Designing a nanobody against a Prevotella sortase

This site poses a problem of mixed chemistry. Hydrophobic side chains on a helix and neighbouring strands lie among charged groups and exposed backbone, so a binder must cover the greasy patches while finding partners for the polar atoms beside them.

The target is a Prevotella sortase, possibly a single domain of it: MTLYHSSRVVVDKPDILHSRESLDFGKGFYLTRLRSQADKYAERFIRLYNSAVLNIYHFDENLEGFTSHVFEKYDGDWIDYIVACRRLQGHTLYDIIEGGIADDKVYNTVDLYMQGIYTKEQALDMLIYKKPNNQICITSQELLDRNLHYVKSIIL

The starting nanobody is: QVQLQESGGGLVQPGGSLRLSCAASGRPLSEYTASWFRQAPGKEREFVAVAAREDGYTFYADSVQGRFTVSRDDAKNTVYLQMNSLKPEDTAVYYCAILEMLSPENAIRYWGQGTQVTVSS

Every structure and binding effect described here is predicted by computation, not measured. Numbering runs sequentially along each chain, not by an antibody scheme. Target residues are labelled as such, and all others belong to the nanobody. Each variant is compared with the parent sequence, the best design up to that point.

Problem: L99 in CDR3 rests against target S51. What does L99G do?

Solution: It is predicted to diminish binding sharply, and no reliable complex emerges. Glycine probably both removes packing and loosens the loop.

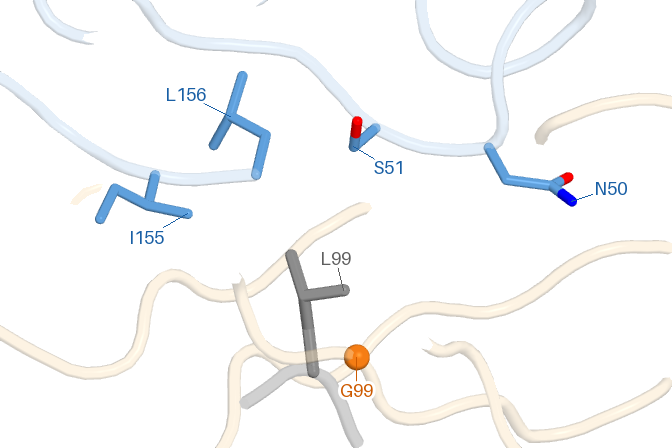
L99G near target S51 and I155, with the old side chain gray, the new one orange and target residues blue. These views use one predicted model apiece and draw its polar contacts as dashes; the text goes by what most predictions agree on, which may be fewer bonds.

Problem: F59 in CDR2 lies on target D39, E43 and I46. In CDR3, M101 touches target I155, and P104 grazes target R8 and V9. How do F59Y, M101V and P104Y fare together?

Solution: The variant scores far below the parent sequence. Without a trustworthy pose, contacts cannot show which mutation is responsible.

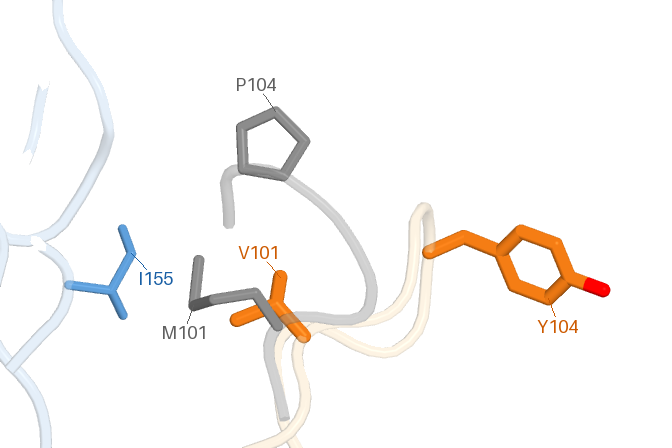
P104Y and M101V with target I155, overlaid on the parent pose.

Problem: T33 in CDR1 hydrogen-bonds to the backbone of target I155 and touches target L156. What if T33N joins L99Y and M101F, at the residues meeting target S51 and I155?

Solution: A large predicted loss follows, with no dependable placement. Two new rings may crowd the interface, though T33N could also contribute.

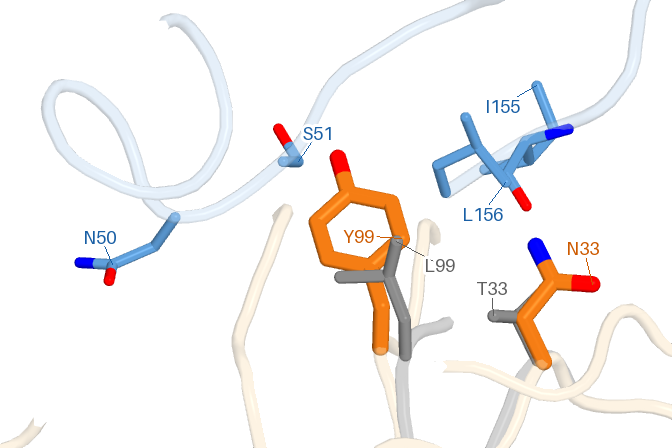
L99Y and T33N near target S51, I155 and L156, overlaid on the parent pose.

Problem: In CDR2, E54 touches target I154 and hydrogen-bonds to the target I155 backbone, while D55 forms a salt bridge with target K152. P104 lies at the fringe. What comes of E54L, D55S and P104N?

Solution: Predicted binding falls steeply, and the pose is uncertain. Removing both carboxylates plausibly costs two polar anchors, but the mutations cannot be separated.

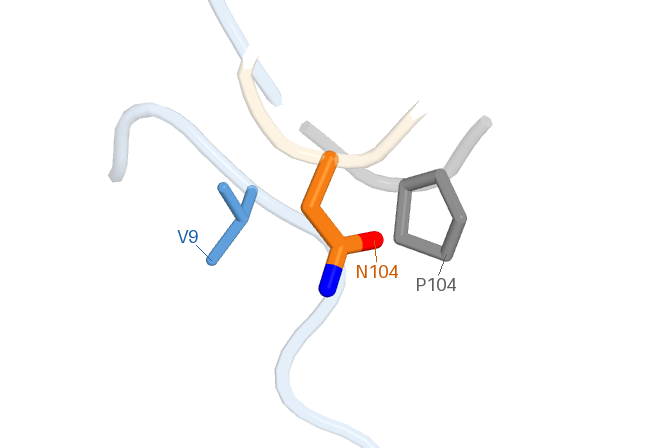
P104N beside target V9, overlaid on the parent pose.

Problem: F59 covers target D39, E43 and I46 on the helix. What about F59L alone?

Solution: This mutation is predicted to boost binding and enters the parent sequence. Leucine keeps target D39 and E43, trading target I46 for target A42. Its compact, branched side chain may fit the helix better than a flat ring.

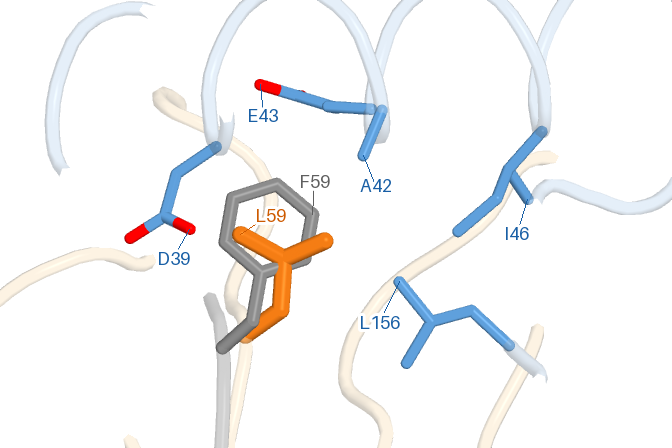
F59L against target D39, A42, E43 and I46.

Problem: T33 sits against target I155 and L156. How does T33Y compare?

Solution: It scores well below the parent sequence and yields no credible complex. Tyrosine is probably too large to place its hydroxyl where threonine does.

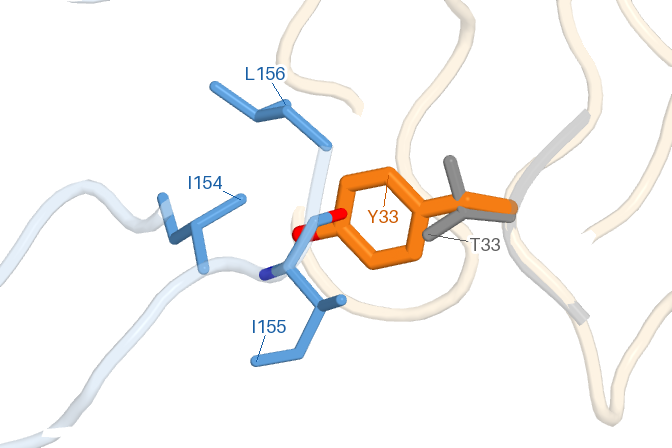
T33Y near target I154, I155 and L156, overlaid on the parent pose.

Problem: Y32 in CDR1 and N106 in CDR3 make no lasting target contact, and P104 just brushes target V9. What follows from Y32F, P104K and N106P?

Solution: The result is a large predicted gain, and all three are carried forward. K104 forms a salt bridge with target D12, and packs and pairs backbones with target V10. P106 lies on target S51, V53 and I155, with a backbone hydrogen bond to that serine. F32 stays out of contact.

Elsewhere, E105 gains a salt bridge with target R8, T33 adds packing on target I155, framework F37 shifts from target I46 to target N50, and R109 loses its hydrogen bond to target N50. Lysine supplies a complementary charge and proline may brace the loop, but no mutation can be credited alone.

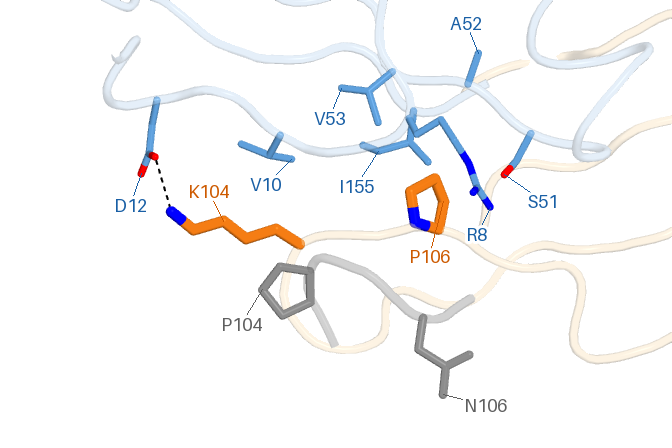
N106P and P104K near target V10, D12, S51 and V53, with the old binder overlaid on the new pose.

Problem: Y57 in CDR2 touches target R35, L54, I154 and L156 and hydrogen-bonds to target D39. T58 has no steady partner, and L59 meets the helix. What do Y57F, T58S and L59G do?

Solution: They are predicted to diminish binding greatly, leaving the placement unresolved. Losing a hydroxyl and the leucine together may weaken the hold on the helix.

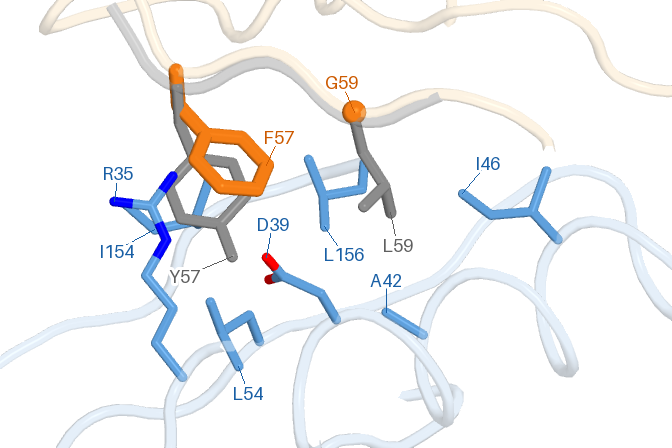
Y57F and L59G near target R35, D39 and A42, overlaid on the parent pose.

Problem: T33 now packs on target I155 and L156 besides making its hydrogen bond. What is the effect of T33S?

Solution: There is a predicted loss. Serine retains the hydrogen bond but neither packing contact, and K104 lets go of target V10. Threonine's methyl group seems to help seat the binder.

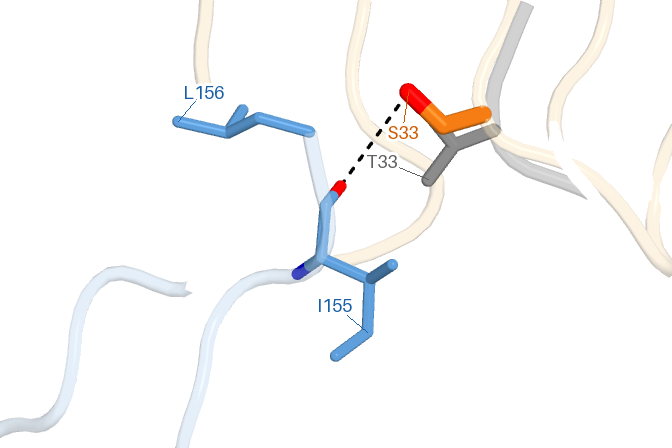
T33S beside target I155 and L156.

Problem: T33 holds the target's final strand, Y57 spans strand and helix, and P106 covers target S51, V53 and I155. How do T33V, Y57A and P106T fare?

Solution: This variant scores far below the parent sequence. V33 packs but loses the hydrogen bond, A57 reaches only target I154, and T106 disengages. Each loss probably contributes.

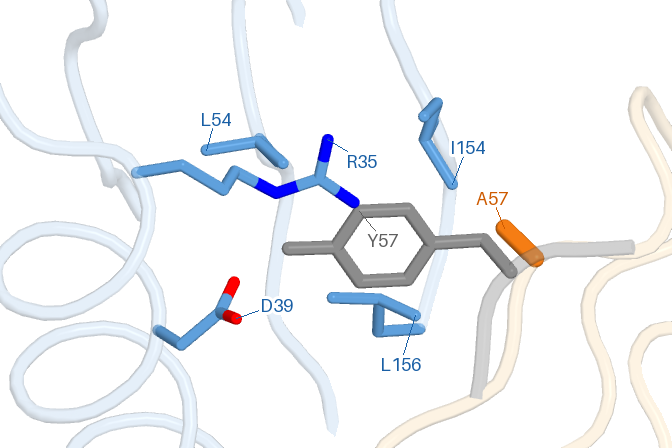
Y57A near target R35, D39, L54, I154 and L156.

Problem: E54 bonds to the target I155 backbone, D55 pairs with target K152, and P106 covers target V53. What happens with E54F, D55Y and P106D?

Solution: The predicted loss is large. F54 and D106 make no steady contact, while Y55 lies on target K152 and I154 without a salt bridge. The rings appear not to replace the polar links, and aspartate likely suits proline's largely nonpolar patch poorly.

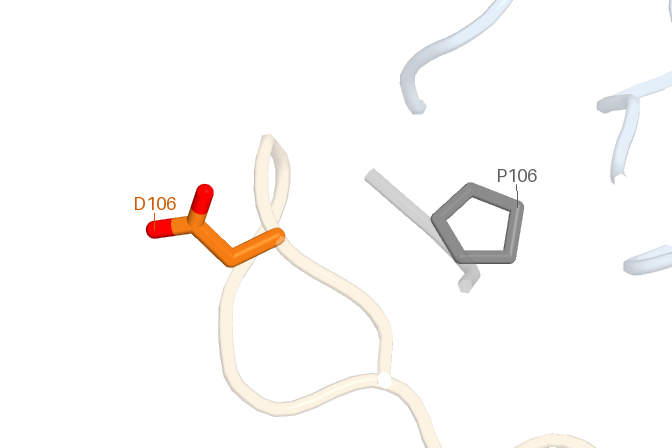
P106D, with the old binder overlaid on the new pose and no target residue near enough to draw.

Problem: T33 and CDR2's V50 both touch target L156, and L59 meets target A42. What about T33K, V50L and L59Y?

Solution: Together they are predicted to diminish binding severely, and no convincing pose is found. All three side chains grow, so crowding is a plausible cause.

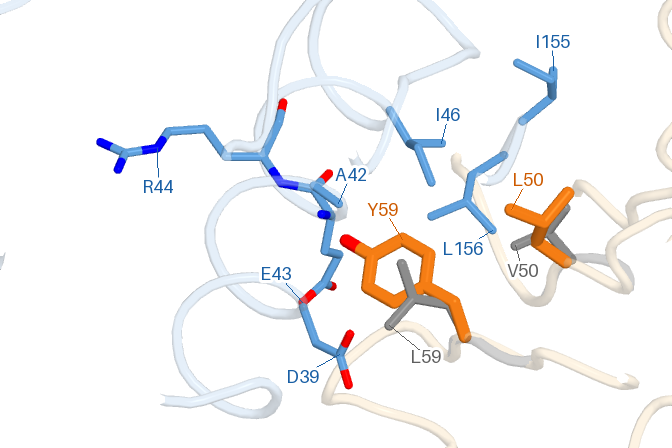
L59Y and V50L near target A42, E43 and L156, overlaid on the parent pose.

Problem: T33, L59 and P106 touch target L156, A42 and V53, respectively. Where do T33S, L59F and P106T leave the design?

Solution: It scores below the parent sequence. S33 keeps only its hydrogen bond, F59 misses target A42, and T106 loses contact. T33S alone already gives a predicted loss, so the others' share is unclear.

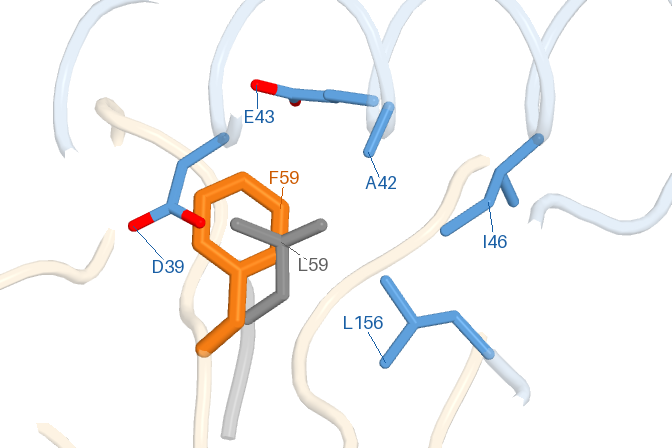
L59F against target D39, A42 and E43.

Problem: Y57 hydrogen-bonds to target D39, T58 lacks a partner, and P106 lies on target V53. What do Y57F, T58V and P106K bring?

Solution: They bring a predicted loss. F57 preserves the ring's packing without the hydrogen bond, V58 and K106 make no steady contact, and E105 loses its salt bridge with target R8. The missing hydroxyl, the missing proline or both may be responsible.

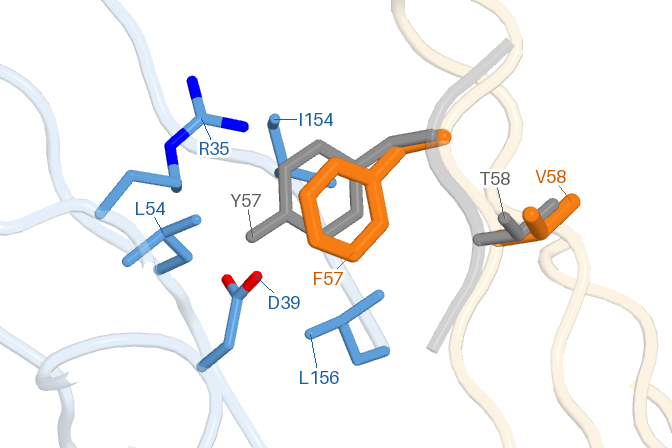
Y57F and T58V near target R35, D39 and L54.

Problem: E54 packs on target I154 and hydrogen-bonds to the target I155 backbone. How does E54Q compare?

Solution: Despite its similar shape, it is predicted to diminish binding greatly. Q54 still touches target I154 but bonds to the target S153 backbone instead, and K104 releases target V10. A carboxylate probably accepts the original hydrogen bond better than a neutral amide.

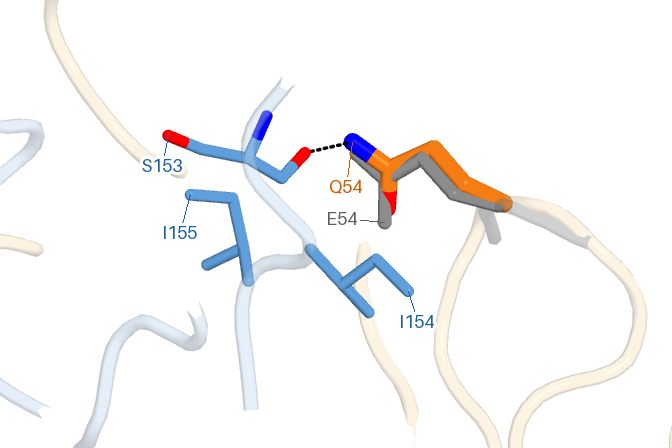
E54Q beside target S153, I154 and I155.

Problem: P28 and E31 in CDR1 have no steady target contact, while L59 sits on the helix. What results from P28T, E31D and L59F?

Solution: The variant scores far below the parent sequence. T28 and D31 remain out of contact, F59 misses target A42, and K104 loses target V10. The direction agrees with the earlier preference for leucine, but the contacts do not fully explain the size.

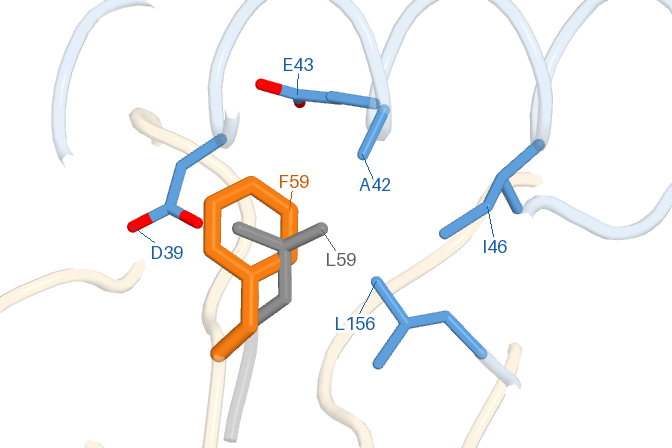
L59F near target D39, A42, E43 and I46.

The best design overall carries Y32F, F59L, P104K and N106P. It scores far above the start, with a moderately confident predicted interface.

Its sequence is: QVQLQESGGGLVQPGGSLRLSCAASGRPLSEFTASWFRQAPGKEREFVAVAAREDGYTLYADSVQGRFTVSRDDAKNTVYLQMNSLKPEDTAVYYCAILEMLSKEPAIRYWGQGTQVTVSS

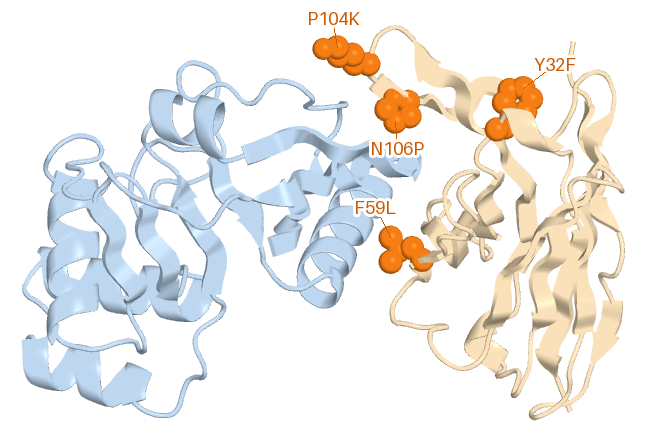
The final complex, with the target pale blue, the binder pale orange and the mutated side chains as orange spheres.

What does this target want? Along its final strand, the predictions favor threonine at binder position 33, offering both hydroxyl and methyl, and glutamate at 54 to meet the backbone. On the helix they favor leucine over phenylalanine at 59, and at 99 they favor leucine over glycine.

With support only from combined mutations, they also favor D55 opposite target K152, Y57 for packing and its bond to target D39, K104 opposite target D12, and P106 over target S51, V53 and I155. They argue against bulk at 33, neutralizing 54, and stripping away side chains that pack against the target.